The target is Prophage PssSM-02, and the sequence shown may be only one domain of it. The binder is a 72-residue minibinder.

Target sequence: MSTYPYIATITVSTENFGGDVEATENPGIRVGLEAVTETLKKVHFVNTLAAPDGATHICVTLDNGLSYYGPIVNGHAELEGGWIAFECDMLTPQELGL

Starting binder sequence: NLVRRMRRAIRFFIHQLRQRLERDPGATEEEVREAAAFAEALERIEDEEGLLELAEKVFRLRRKVRERARRQ

The two are predicted to dock like this:
Amino acid sequence: MSTYPYIATITVSTENFGGDVEATENPGIRVGLEAVTETLKKVHFVNTLAAPDGATHICVTLDNGLSYYGPIVNGHAELEGGWIAFECDMLTPQELGL
Amino acid sequence: NLVRRMRRAIRFFIHQLRQRLERDPGATEEEVREAAAFAEALERIEDEEGLLELAEKVFRLRRKVRERARRQ
Repeated sequence: MSTYPYIATITVSTENFGGDVEATENPGIRVGLEAVTETLKKVHFVNTLAAPDGATHICVTLDNGLSYYGPIVNGHAELEGGWIAFECDMLTPQELGL
Repeated sequence: NLVRRMRRAIRFFIHQLRQRLERDPGATEEEVREAAAFAEALERIEDEEGLLELAEKVFRLRRKVRERARRQ
């Protein structure tokens, strides 16, 4: 991905929900969003993201309020940027963005 | 399992909504109470239809909070 047309908030979280959700928000991230398949998305981002230890899920919220949420499948990160592949967990971006 | 995945997603969005309300100067006590009630209701719902109904309420409040924040 060589183009980053969106500004998004990327939230990375754990599935450990026994008390509080452990989540880290990264606001104002320049991203590209790729639909690899109907159910598999890849977000490409510049710079680095903060994440909690043992992160399992990601939410990408675009400036227009649409959100893509689901489990992380794979990822790659370097200082200048990276990508995270994730499944959209049964709720469509349209339904979540309302 | 669809129900489990739906519950997890809705739980995350309720958590995010409650955090937003904590730091929103325009948040009302009614909104805070409503979001807390969503969290309680979520764990009692056992079917897809109930989860979708809850999700609609969660996202309606989220939209209201988002619109208010944009005007600030």

The modelled site was a run of target β-strands edged by loops, and two binder helices covered it. On helix 1, binder Phe12 and Phe13 lay against target Thr11, Cys59, Ser67 and Tyr69, and Ala9 also touched Tyr69. Around them sat binder arginines: Arg5 paired with target Asp89, Arg8 with Glu15, and Arg20 and Arg23 with Glu25. On helix 3, Phe59 rested on target Leu96 and Leu98, while Arg62 and Arg66 hydrogen-bonded near target Asp63, Gly65 and Ser67.

Each round tested an edit in the current lead, and the edit was kept only if the variant was predicted to bind better. Structures and binding outcomes alike were computed; nothing here was measured in a laboratory.

### Round 1: F59N

This edit replaced binder Phe59, on helix 3, with asparagine. The phenylalanine had packed against target Leu96 and Leu98, a greasy patch near the end of the target chain.

The F59N variant's predicted grip on the target was looser than before, so the starting design remained the current lead. The model did not place Asn59 reliably, so its contacts can't be read. A likely reason is that a small polar side chain is a poor partner for two leucines.

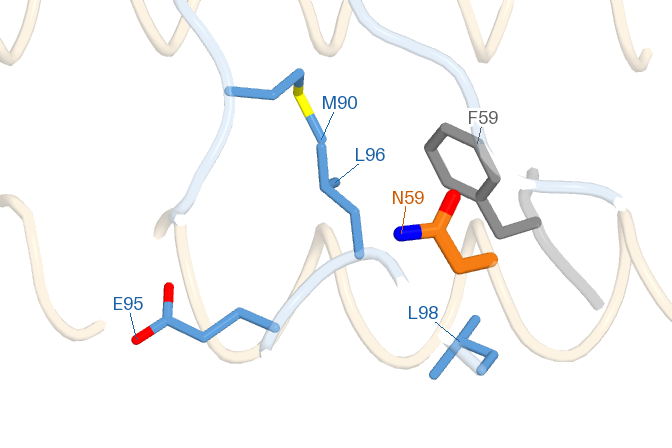
Close-up of F59N, with the old side chain in gray, the new one in orange and the target's residues, including Leu96 and Leu98, in blue. The close-ups each come from a single predicted structure, whose polar contacts are dashed; the description keeps to bonds found in a majority of the models.

### Round 2: F13L

Binder Phe13, in the middle of helix 1, became leucine. The phenylalanine had packed on target Cys59, Ser67 and Tyr69.

For the F13L variant, predicted affinity for the target fell relative to the current lead, which stayed unchanged. Leu13 had no dependable modelled position. Leucine is still hydrophobic but lacks an aromatic ring, so the loss of that ring's surface beside Tyr69 may be what hurt.

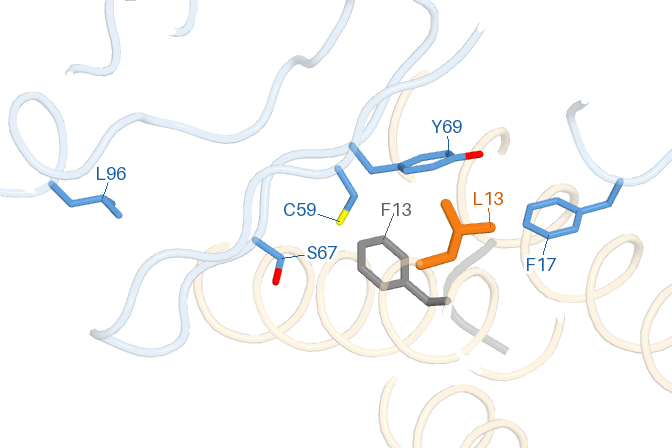
Close-up of F13L beside target Cys59, Ser67 and Tyr69.

### Round 3: A9M

Here binder Ala9, on helix 1, became methionine. The alanine was small and touched only target Tyr69.

A quick pass on A9M: it seemed to help binding, by prediction, and the edit was carried forward into a new current lead. Met9 kept the contact with Tyr69 and added one with target Met90. The longer hydrophobic side chain probably covered more of the target's nonpolar surface than alanine could.

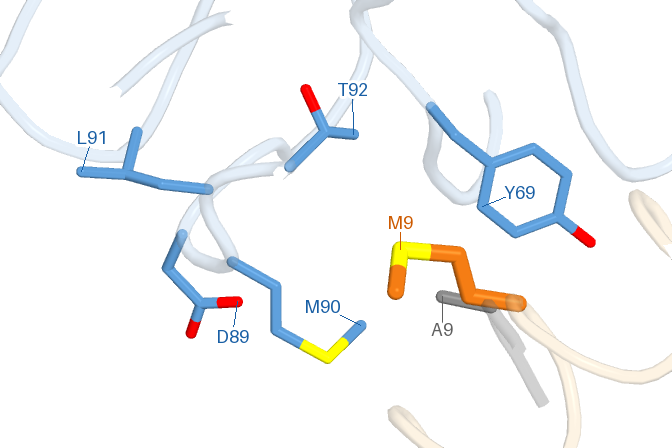
Close-up of A9M beside target Tyr69 and Met90.

### Round 4: F59D

The edit returned to position 59 on helix 3, this time with aspartate. In the current lead, Phe59 was modelled against target Thr92 and Pro93 rather than the leucines, a sign that its exact resting place varied between predictions.

The F59D variant's predicted grip on the target was much looser than before, and the lead did not change. Asp59 could not be placed with confidence. A negative charge has little to gain from a mostly nonpolar patch, which probably explains the large drop.

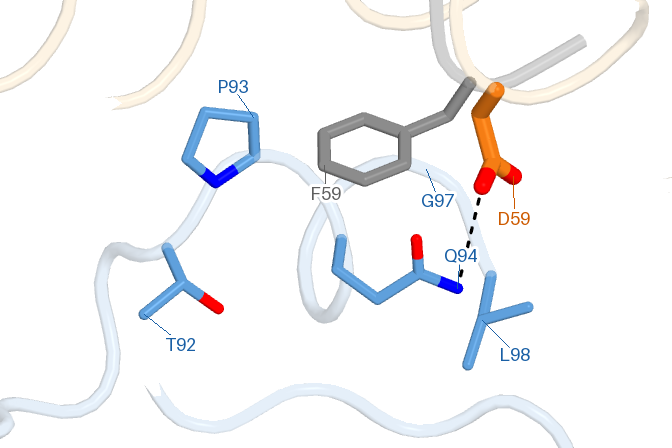
Close-up of F59D beside target Thr92, Pro93 and Leu98.

### Round 5: F12L

Binder Phe12, next to Phe13 on helix 1, became leucine. The phenylalanine had packed on target Thr11, Ser13, Cys59 and Tyr69, spanning several strands.

For the F12L variant, predicted affinity fell far below that of the current lead, which was kept. The new side chain had no trustworthy position. As at position 13, leucine preserved the greasy character but not the ring, so the smaller, non-aromatic surface may have been the problem.

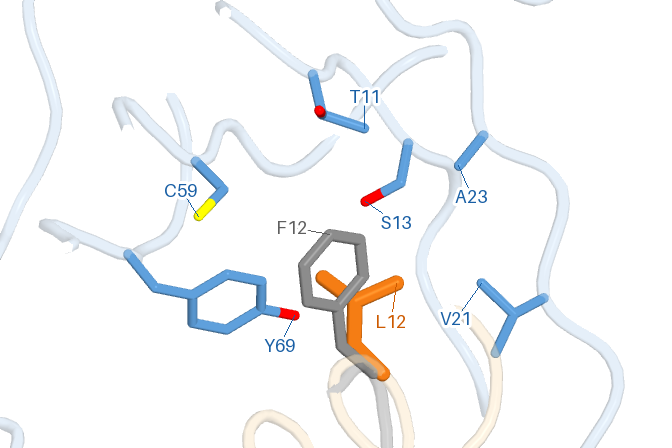
Close-up of F12L laid onto the earlier design's pose, beside target Thr11, Ser13, Cys59 and Tyr69.

### Round 6: Q19R

This edit changed binder Gln19, further along helix 1, to arginine. The glutamine had made no lasting contact with the target.

A quick pass on Q19R: it seemed to help binding, again by prediction, and arginine at 19 joined methionine at 9 in the current lead. Yet Arg19 only grazed target Ala23, so the contacts don't explain the gain. The added positive charge may have been favorable near the acidic target residue Glu25, but no direct pairing was seen in this round.

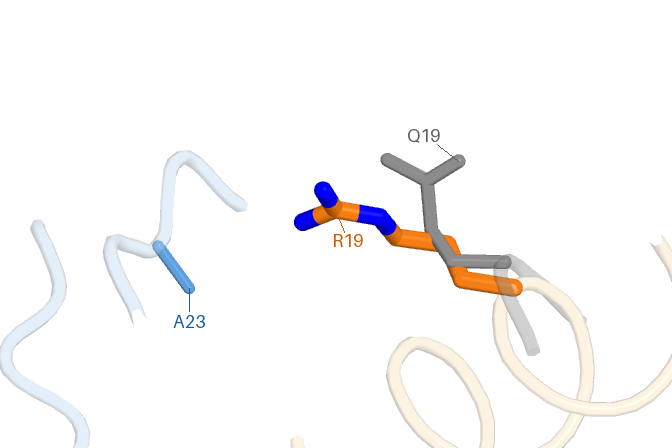
Close-up of Q19R beside target Ala23.

### Round 7: R8H

Binder Arg8, on helix 1, became histidine. The arginine had packed on target Glu15 and His57 and formed a salt bridge with Glu15.

The R8H variant's predicted grip on the target was looser than before, and Arg8 was retained. His8 still packed on His57 and gained a hydrogen bond to Tyr69, but the salt bridge was gone, as was binder Met9's contact with target Met90. Histidine is shorter than arginine and usually uncharged, so losing the charge pairing with Glu15 is the likeliest cause.

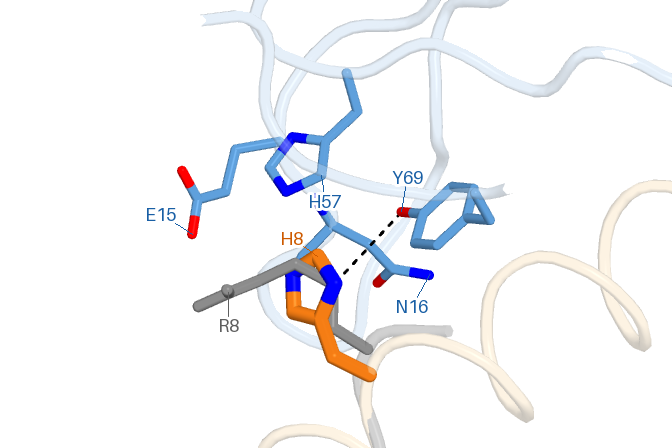
Close-up of R8H beside target Glu15, His57 and Tyr69.

### Round 8: F13L

The same leucine edit at position 13 was tried again, now in a lead carrying Met9 and Arg19. Phe13 was still packed on target Cys59, Ser67 and Tyr69.

For this F13L variant, predicted affinity fell far below the current lead's, and phenylalanine stayed. Leu13 again lacked a reliable position. The repeat supports the earlier inference that the aromatic ring matters here, since leucine failed in both settings.

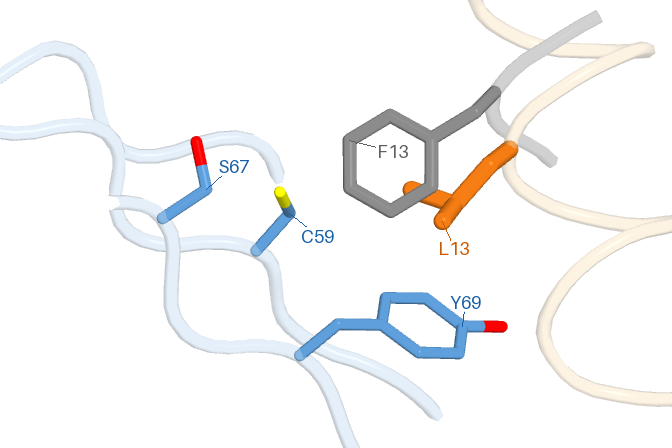
Close-up of F13L in the later lead, beside target Cys59, Ser67 and Tyr69.

### Round 9: F59L

At position 59 on helix 3, phenylalanine gave way to leucine. Phe59 was once more modelled against target Leu96 and Leu98.

A quick pass on F59L: it seemed to hurt binding, according to the prediction, and the lead stood. Leu59 held no lasting contact with the target, and binder Met9 shifted from target Met90 to Leu91. Leucine is hydrophobic but smaller than phenylalanine, so it may simply have offered too little surface.

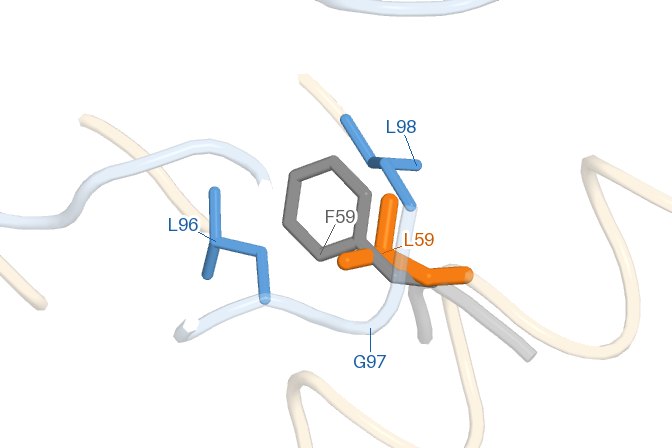
Close-up of F59L beside target Leu96 and Leu98.

### Round 10: F12V/Q16S

Two helix 1 edits came together. Phe12, packed on target Thr11, Ser13, Cys59 and Tyr69, became valine; Gln16, hydrogen-bonded to target Glu25, became serine.

The F12V/Q16S variant's predicted grip was much looser than before, and neither edit was kept. Neither new side chain had a dependable position. Both replacements are smaller than the originals, which may have cost contact, but the pair can't be separated.

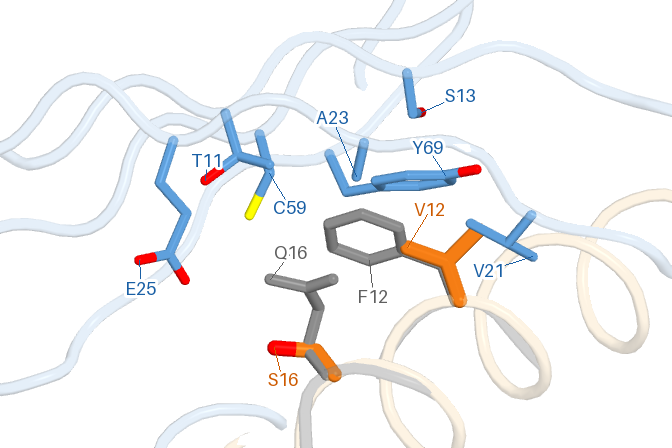
Close-up of F12V/Q16S laid onto the earlier design's pose, beside target Thr11, Glu25, Cys59 and Tyr69.

### Round 11: F59Y

Tyrosine was put at position 59, a change that keeps the ring and adds a hydroxyl. The outgoing Phe59 packed on target Leu96 and Leu98.

For the F59Y variant, predicted affinity fell far below the current lead's, so Phe59 remained. Tyr59 packed on target Pro93 instead of the leucines. Binder Met6 and Met9 both picked up target Leu91, Met9 let go of Met90, and Arg66 packed on Gly65. The extra polar group may have suited this nonpolar patch badly, although the new contacts elsewhere don't account for so large a loss.

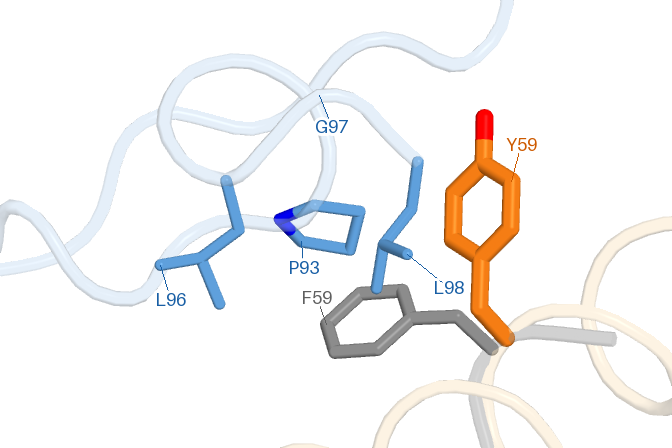
Close-up of F59Y beside target Pro93, Leu96 and Leu98.

### Round 12: R19W/R23S

This round changed two arginines on helix 1. Arg19, which lightly touched target Ala23, became tryptophan, and Arg23, in a salt bridge with target Glu25, became serine.

A quick pass on R19W/R23S: it seemed to hurt binding badly, as predicted, and both arginines stayed. Neither replacement was confidently placed. Two positive charges were removed near an acidic residue, a plausible cause, but the share owed to each edit is unknown.

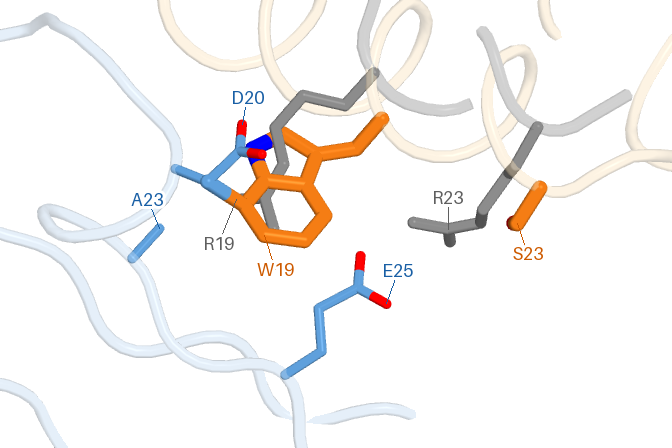
Close-up of R19W/R23S beside target Ala23 and Glu25.

### Round 13: F12Y/R63M

Binder Phe12, with its contacts to target Thr11, Ser13, Cys59 and Tyr69, became tyrosine. On helix 3, Arg63, which only brushed target Leu98, became methionine.

The F12Y/R63M variant's predicted grip was much looser than before, and the lead was unchanged. Both new side chains lacked reliable positions. Tyrosine's added hydroxyl may have been unwelcome where phenylalanine had packed, but the methionine could also have contributed.

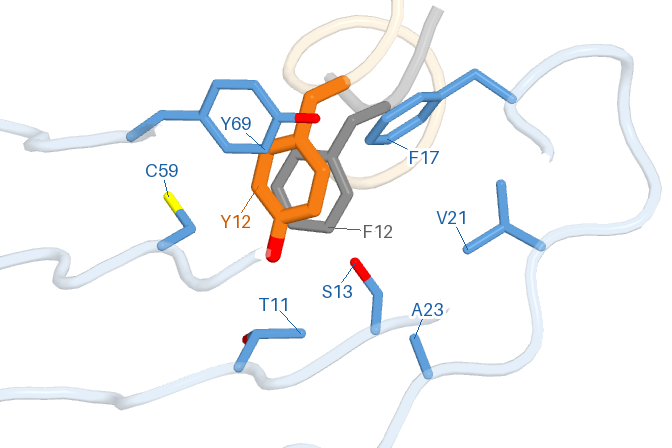
Close-up of F12Y beside target Thr11, Ser13, Cys59 and Tyr69.

### Round 14: F59W

Tryptophan, the largest aromatic residue, replaced Phe59 on helix 3. Phe59 had been packing on target Leu96 and Leu98.

For the F59W variant, predicted affinity fell relative to the current lead, which kept its phenylalanine. Trp59 packed on target Ser67, Pro93 and Gln94. Binder Leu2 gained Leu91, while Met9 exchanged Met90 for Thr92 and Pro93. More contacts did not mean a better prediction; the bulkier side chain may have disturbed a fit that suited phenylalanine.

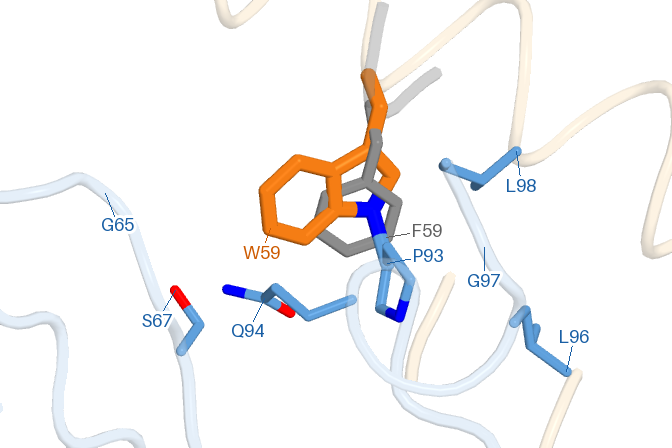
Close-up of F59W beside target Ser67, Pro93, Gln94 and Leu98.

### Round 15: Q16L/E56R

One edit fell on each helix. On helix 1, Gln16, hydrogen-bonded to target Glu25, became leucine. On helix 3, Glu56, with no lasting target contact, became arginine.

A quick pass on Q16L/E56R: it seemed to help binding greatly, by prediction, and both edits entered the new current lead. Leu16 packed on target Thr11 and Glu25, and Arg56 packed on Leu98. Elsewhere, Arg8 gained a hydrogen bond to Thr56, and Arg19 took over the salt bridge with Glu25 as Arg23 lost it. The added packing from both side chains may have helped, but the round doesn't show which edit mattered more.

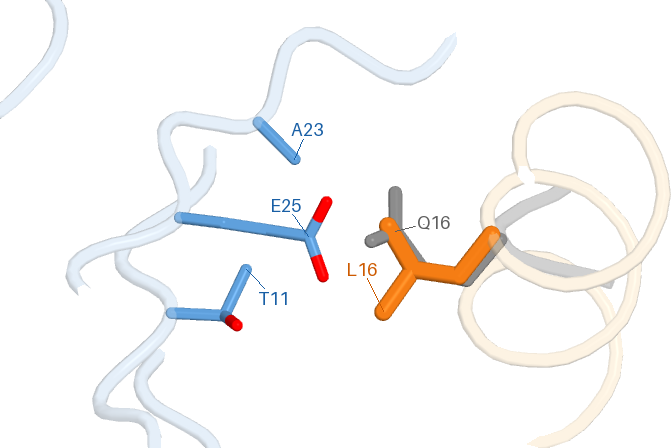
Close-up of Q16L beside target Thr11, Ala23 and Glu25.

### Round 16: R56L

The new Arg56, packed on target Leu98, was changed to leucine.

The R56L variant's predicted grip was much looser than before, so Arg56 was retained. Leu56 made no lasting contact with the target. Leucine is shorter than arginine and uncharged, and probably could not replace its reach.

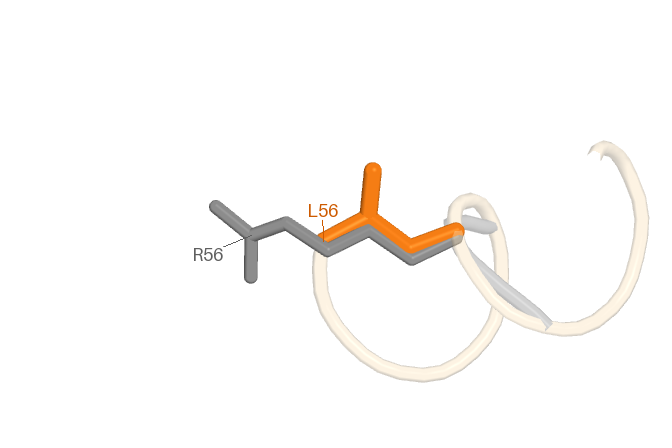
Close-up of R56L with the old binder laid onto the new pose, where no target residue is close enough to be drawn.

### The overall best design

The last lead was the best overall, predicted to bind far better than the start. It carries A9M, Q19R, Q16L and E56R.

Final binder sequence: NLVRRMRRMIRFFIHLLRRRLERDPGATEEEVREAAAFAEALERIEDEEGLLELARKVFRLRRKVRERARRQ

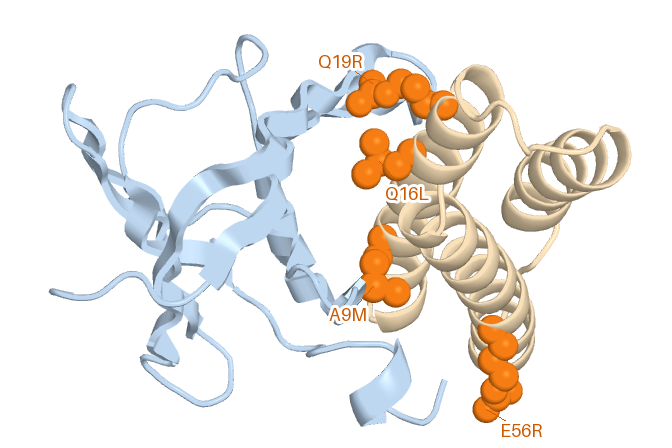
The whole final complex, with the target in pale blue, the binder in pale orange and the side chains that differ from the start as orange spheres.

### What this target wants from a binder

The predictions favor an aromatic core on helix 1, facing the target's strands. Phe13 should stay phenylalanine, since leucine was predicted worse twice. Phe12 looks just as important: leucine alone was far worse, while valine and tyrosine failed only alongside other edits. Beside this core, a long hydrophobic side chain at 9 is favored over alanine, reaching target Tyr69 and Met90.

Around the core, the predictions favor positive charge facing the target's acidic residues. Arg8 pairs with Glu15, and histidine did not replace it. Arginine at 19 was favored over glutamine and finally paired with Glu25. The value of Arg23 is less certain, because it was edited only together with Arg19.

On helix 3, position 59 favors phenylalanine: asparagine, aspartate, leucine, tyrosine and tryptophan were all predicted worse. Polar, charged, smaller and bulkier replacements are all best avoided there. At 56, arginine is clearly favored over leucine. Leucine at 16 belongs to a successful pair, but its own share remains unproven. Arg5, Arg62 and Arg66 kept polar contacts with the target in the final model and were never edited, so keeping them is a cautious choice rather than a tested lesson.